Student: The target is a DUF3718 domain-containing protein from Pseudidiomarina: MLLLAAIGTLLPITPVSAQALSGTDELALVFCTYVRDNDSNRLRSKLRAERLRMRDIYSSVRCNDSSLIQFALRHKSYDIGRYIASSVEPEDIQASGDYEWARQHQLLDNPIGQVLRARLTQ

The starting nanobody is: QVQLVESGGGLVQPGGSLRLSCAASGFTLSTYLMGWFRQDPGKEREFVAALFKKGDAAAYADSVKGRFTISRDNAKNTLYLQMNNPKPEDTAVYYCARMSNLSDYNILRGVDYWGQGTQVTVSS

The predicted pose of the binder on its target:
């Protein structure tokens, strides 16, 4: 069945990832990786190297369809998640639904949740 | 009805410059994440540049950093790509895009609307 002619069913003819992953794909992947790994220092260094501020890009970046704060909460990345939650505008946290998302998933009892509560009173 | 119309493509010599324009209608360009992509025949579209809606912040593909600049003119509701020092490898159809987000998995899934494209040819 999978002789020479059946390769198409086991191998996508041209993997999109081989030609689509460059530039900003890599940038979002790098940010999401640092968040997963709780590596706040590398995130800050990367932002400086790219001349970007977290507040300018937060509303645009997604990690597996989650905001950076939601992704940090799922991975228990409390150092980088506190940094991000303190660095972005409260209106962007509200627009992303981060507090309500965290409440629904029972992920507010942690250092990131403490920052989220503090930012909602501003 | 959202429309994106690219213009300004054409033939350019290596080391020269060319500016692409993307006239947007049906929405206010400055309130969205906007991008430029390009496509060689037989390949998938690849990311070139994005302009974030806040702070005039921009991101670039490594292959174009320092040579291309993305910008906008809010009064004209128009996005630009300034292509300085183009190389033969920059030959492609260039597309303007309105994007919902930058995803860590597949940046093309974050594109909501595409323009029709404009050809850029860099002579060798």
């Amino acid at each position: 069945m999978l002789l020479l002619a059946a390769i198409g069913t086991l191998l996508p003819i041209t993997p999109v990832s081989a030609q689509a992953l460059s530039g900003t794909d890599e940038l979002a992947l790098v940010f999401c990786t640092y968040v997963r790994d709780n590596d706040s220092n590398r995130l800050r260094s990367k932002l400086r190297a790219e001349r970007l501020r977290m507040r300018d890009i937060y509303s645009s970046v997604r990690c597996n369809d989650s905001s950076l704060i939601q992704f940090a909460l799922r991975h228990k990345s409390y150092d980088i998640g506190r940094y991000i939650a303190s660095s972005v505008e409260p209106e962007d946290i509200q627009a992303s639904g981060d507090y309500e998302w965290a409440r629904q998933h029972q992920l507010l009892d942690n250092p990131i949740g403490q920052v989220l509560r503090a930012r909602l009173t501003q | 009805q959202v429309q994106l119309v690219e213009s300004g493509g054409g033939l350019v010599q290596p080391g020269g410059s060319l500016r692409l324009s993307c006239a947007a209608s049906g929405f206010t360009l400055s309130t969205y994440l906007m991008g430029w992509f390009r496509q060689d025949p037989g390949k998938e579209r690849e990311f070139v540049a994005a302009l974030f809606k806040k702070g005039d912040a921009a991101a670039y593909a490594d292959s174009v950093k320092g040579r291309f600049t993305i910008s906008r003119d809010n009064a004209k509701n128009t996005l630009y790509l300034q292509m300085n020092n183009p190389k033969p490898e920059d030959t492609a159809v260039y597309y303007c895009a309105r994007m919902s987000n930058l995803s860590d998995y597949n940046i093309l899934r974050g594109v909501d609307y595409w323009g029709q494209g404009t050809q850029v040819t860099v002579s060798s």

Tutor: Every structure and outcome here comes from a computer prediction, not an assay.

Student: Numbering each chain sequentially, the first trial mutates the binder: F to L at position 52 and N to S at position 101. Does that undermine predicted binding?

Tutor: Yes, badly, so the starting design remains the incumbent. In CDR2, F52 rests against target I57 and S60; leucine touches D56 and I57 instead, and the pose shifts. In CDR3, S101 keeps asparagine's contact with target R62, so I suspect the lost ring.

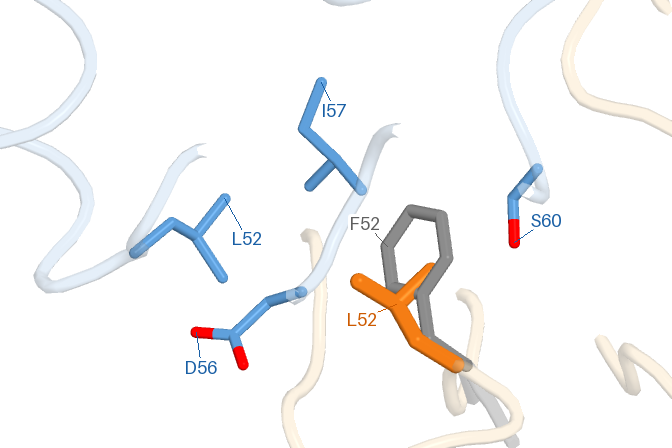
F to L at position 52 beside target L52, D56, I57 and S60, with the old side chain gray, the new orange and the target blue. These views use one predicted model apiece and draw its polar contacts as dashes; the description keeps to bonds found in a majority of the models.

Student: Where does F to T at position 52 with K to H at position 53 land?

Tutor: Far below the incumbent in the prediction, with no reliable pose. K53 only grazes target S59, so replacing the broad ring with small, polar threonine seems the likelier cause.

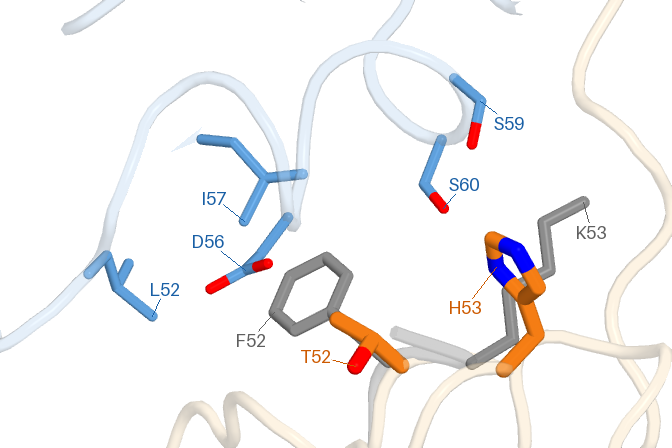
The mutations at 52 and 53, overlaid on the incumbent's pose near target I57, S59 and S60.

Student: Up, down or flat: predicted binding after N to D at position 101 and L to M at position 102?

Tutor: Flat, so the incumbent stays. D101 still touches target R62. M102 loses leucine's contact with target T24 but keeps the hydrogen bonds to S60 and R62, which join backbone to backbone and need no particular side chain.

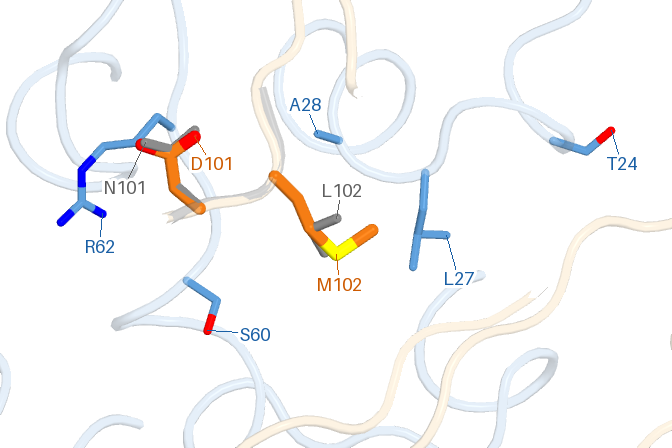
The mutations at 101 and 102 near target T24, S60 and R62.

Student: Do F to Y at position 52 and L to D at position 102 undermine the incumbent?

Tutor: Yes, severely: the prediction finds no dependable pose. Tyrosine adds a hydroxyl near target I57, and aspartate puts charge where leucine meets T24. Either could be costly to bury.

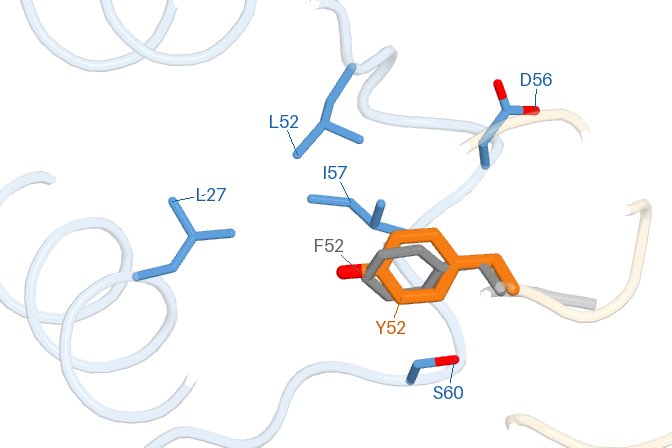
F to Y at position 52, overlaid on the incumbent's pose near target I57 and S60.

Student: Where does K to H at position 54 with S to W at position 103 land?

Tutor: Below it, as modelled. K54 touches target D56 and forms a salt bridge with D92; shorter, mostly neutral histidine holds neither. W103 lies against target R62 and D65, where serine makes little contact, but apparently cannot compensate.

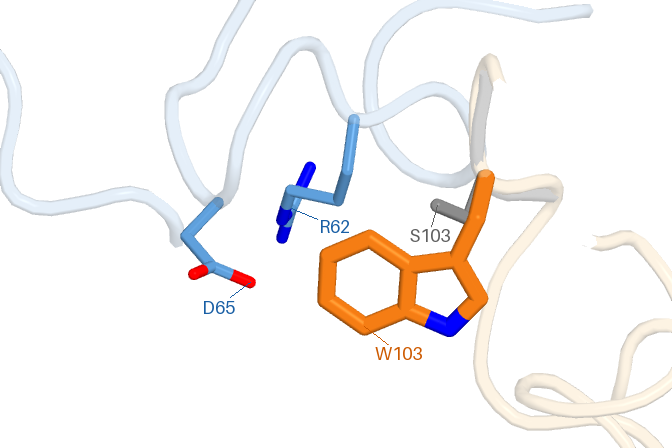
S to W at position 103 beside target R62 and D65.

Student: Up, down or flat after G to S at position 55 and L to M at position 102?

Tutor: Up in the prediction, making this the new incumbent. S55, like glycine, just brushes target D56. M102 keeps its backbone bonds, and binder F52 gains contact with target L52. That also happens in the flat methionine trial, so the contacts don't explain the gain.

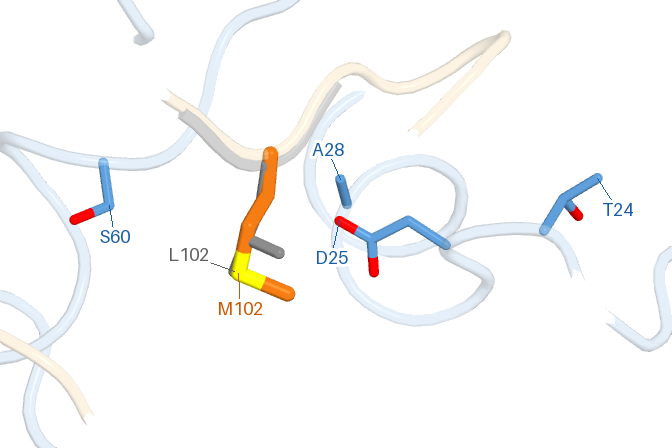
L to M at position 102 near target T24, D25, A28 and S60.

Student: Do S to R at position 103 and D to S at position 104 undermine this incumbent?

Tutor: Yes, predicted binding falls. R103 gains a salt bridge with target D65. S104 keeps the hydrogen bonds to the backbone of target R62 and N64, but loses aspartate's contacts with L29, C32 and C63. That snug fit may matter more than the new charge pair.

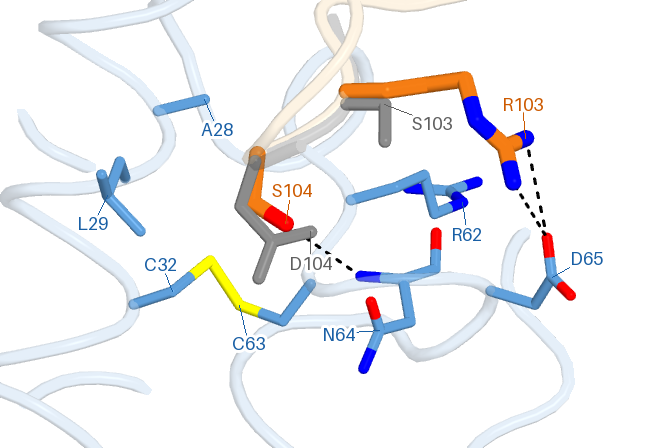
The mutations at 103 and 104 among target L29, C32, C63 and D65.

Student: Where does S to Y at position 55 with M to A at position 102 land?

Tutor: Far below, by prediction. Y55 reaches target R55 and D56 and hydrogen-bonds to E89, but the pose shifts. Both A102 and binder D104 lose their backbone bonds to target R62, and D104 leaves A28 and C32. The new contacts seem to come at CDR3's expense.

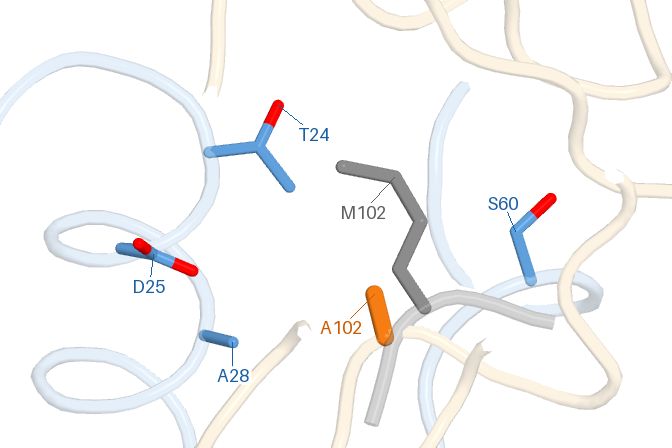
M to A at position 102 near target T24, D25, A28 and S60.

Student: Up, down or flat after F to L at position 52 and I to V at position 107?

Tutor: Sharply down in the model. Leucine loses the ring's contacts with target L52 and S60, and the pose again shifts. Shorter V107 also lets go of target D25, so both mutations may contribute.

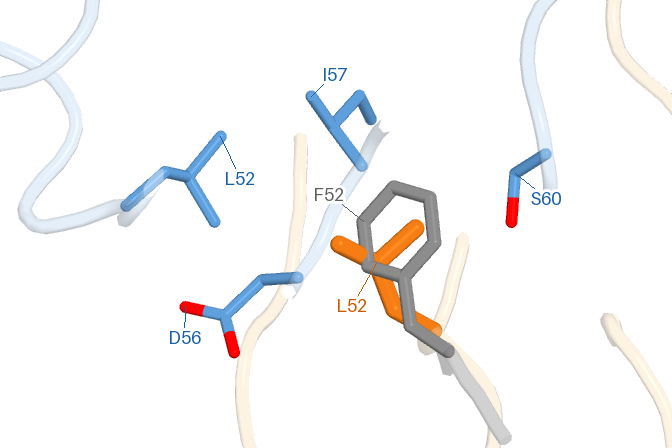
F to L at position 52 beside target L52, D56, I57 and S60.

Student: Do A to I at position 58 and M to D at position 102 undermine the incumbent?

Tutor: Yes, greatly, with no credible pose predicted. A58 only skims target L52, and isoleucine might crowd it. Aspartate at 102, near target D25, may be repelled, which would fit its earlier appearance too.

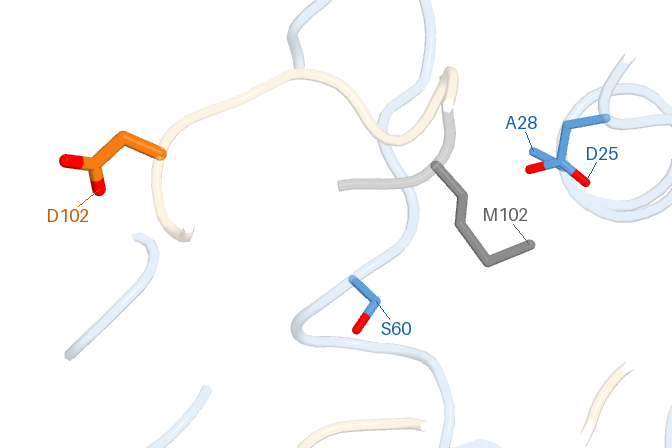
M to D at position 102, overlaid on the incumbent's pose near target D25, A28 and S60.

Student: Where does L to R at position 33 with F to N at position 52 land?

Tutor: Far below, and the predicted pose is unreliable. Binder L33, in CDR1, and F52 both lean on target S60. Making them charged and polar probably spoils a shared nonpolar surface.

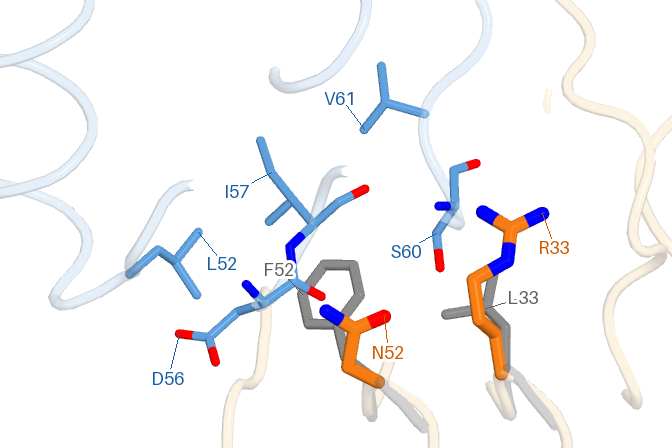
The mutations at 33 and 52, overlaid on the incumbent's pose near target I57 and S60.

Student: Up, down or flat after S to T at position 103 and I to P at position 107?

Tutor: Predicted binding is steeply down. T103 stays marginal and P107 still touches target D25, while binder D104 loses A28 and binder D62 nears the like-charged target E50. Proline may distort the loop, but these modest changes hardly explain the drop.

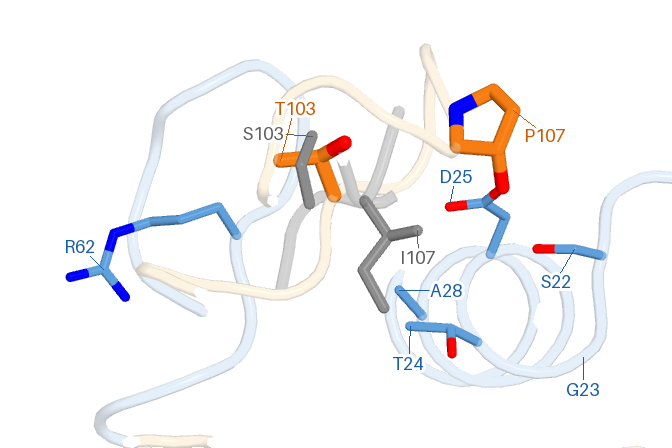
The mutations at 103 and 107 near target D25, A28 and R62.

Student: Do F to R at position 52 and S to A at position 103 undermine the incumbent?

Tutor: Yes, heavily; no trustworthy pose is predicted. S103 contributes little contact, so suspicion falls on placing charged arginine against the nonpolar target L52 and I57.

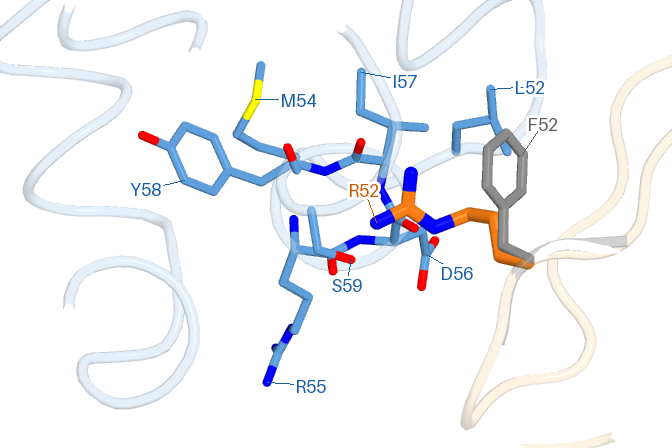
F to R at position 52, overlaid on the incumbent's pose near target L52, D56 and I57.

Student: Where does K to P at position 53 with D to G at position 56 land?

Tutor: Above it in the prediction, and both mutations carry forward. P53 lightly touches target S60 as well as S59, while binder position 56 has no lasting contact before or after. Contacts explain little here; perhaps proline and glycine favor a suitable CDR2 turn.

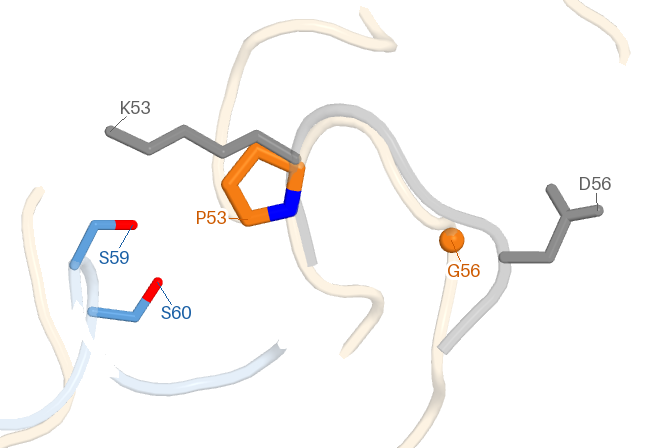
The mutations at 53 and 56, with target S59 and S60.

Student: Up, down or flat after S to N at position 55 and Y to I at position 105?

Tutor: Flat, as computed, so the incumbent holds. Its S55 now hydrogen-bonds to target D56, and asparagine does likewise. I105 keeps target N64 but loses tyrosine's contact and hydrogen bond with D65. Binder R109 forms a salt bridge with D65, possibly compensating.

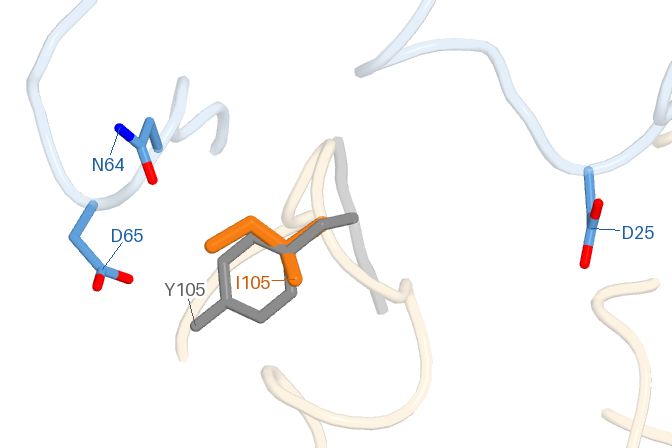
Y to I at position 105 near target D25, N64 and D65.

Student: Do F to V at position 52 and Y to F at position 105 undermine the incumbent?

Tutor: Yes, by a wide predicted margin. Valine scarcely reaches target D56 and I57, and binder I107 loses its backbone hydrogen bond to target D25. F105 gives up target D65, but that loss is tolerated in the previous trial, which points toward position 52.

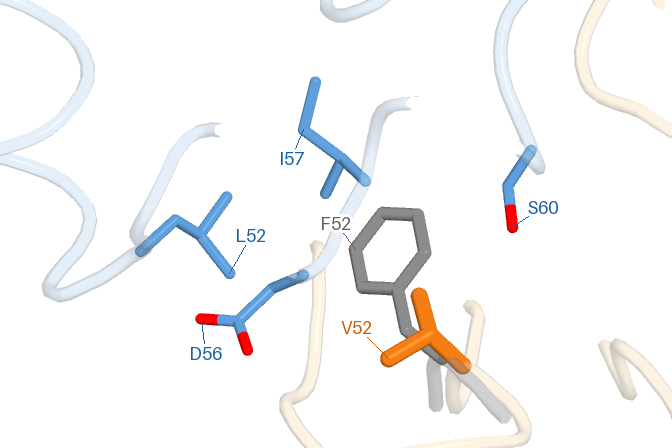
F to V at position 52 beside target L52, D56, I57 and S60.

Student: Where does M to F at position 102 with D to Y at position 104 land?

Tutor: Far below, the prediction says. F102 keeps its backbone bonds and adds contact with target A28, but Y104 loses A28 and the hydrogen bond to N64's backbone. Two rings may overcrowd this site.

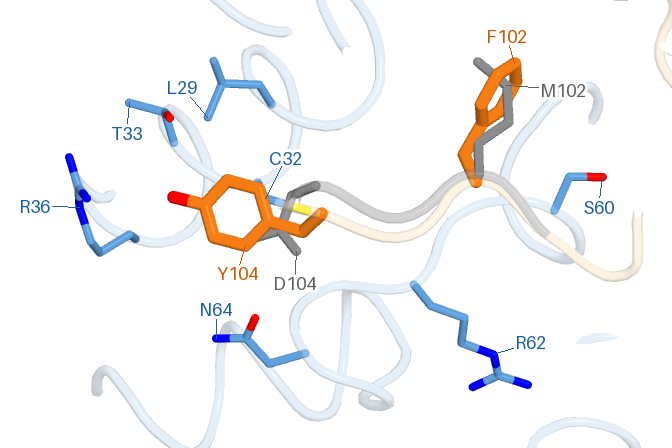
The mutations at 102 and 104 near target L29, C32, R62 and N64.

Student: Which design is best overall?

Tutor: The incumbent, with K to P at position 53, G to S at position 55, D to G at position 56 and L to M at position 102. It has a confidently modelled interface and better predicted binding than the start: QVQLVESGGGLVQPGGSLRLSCAASGFTLSTYLMGWFRQDPGKEREFVAALFPKSGAAAYADSVKGRFTISRDNAKNTLYLQMNNPKPEDTAVYYCARMSNMSDYNILRGVDYWGQGTQVTVSS

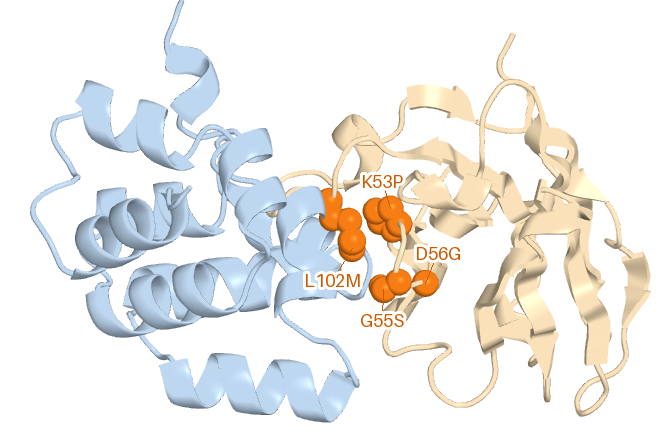
The final complex, with the target pale blue, the binder pale orange and the mutated side chains as orange spheres.

Student: What does this target want from a binder?

Tutor: The mutations all come in pairs, so single-position lessons are inferences. The predictions favor phenylalanine at binder position 52, covering target L52, D56, I57 and S60, with nonpolar L33 alongside. Every variant replacing that ring fares far worse.

They also favor CDR3 pairing with the backbone of target S60 and R62. That goes with flexible, nonpolar methionine or leucine at 102, compact aspartate at 104 fitting against target A28 through C32 and bonding to N64, and isoleucine at 107 against D25.

Around these, they favor lysine at 54 for target D92, a small hydrogen-bonding residue at 55 for target D56, and proline at 53 together with glycine at 56. Positions 101 and 105 look more forgiving. They disfavor aspartate at 102, rings at both 102 and 104, and new peripheral contacts gained at the cost of the central ones.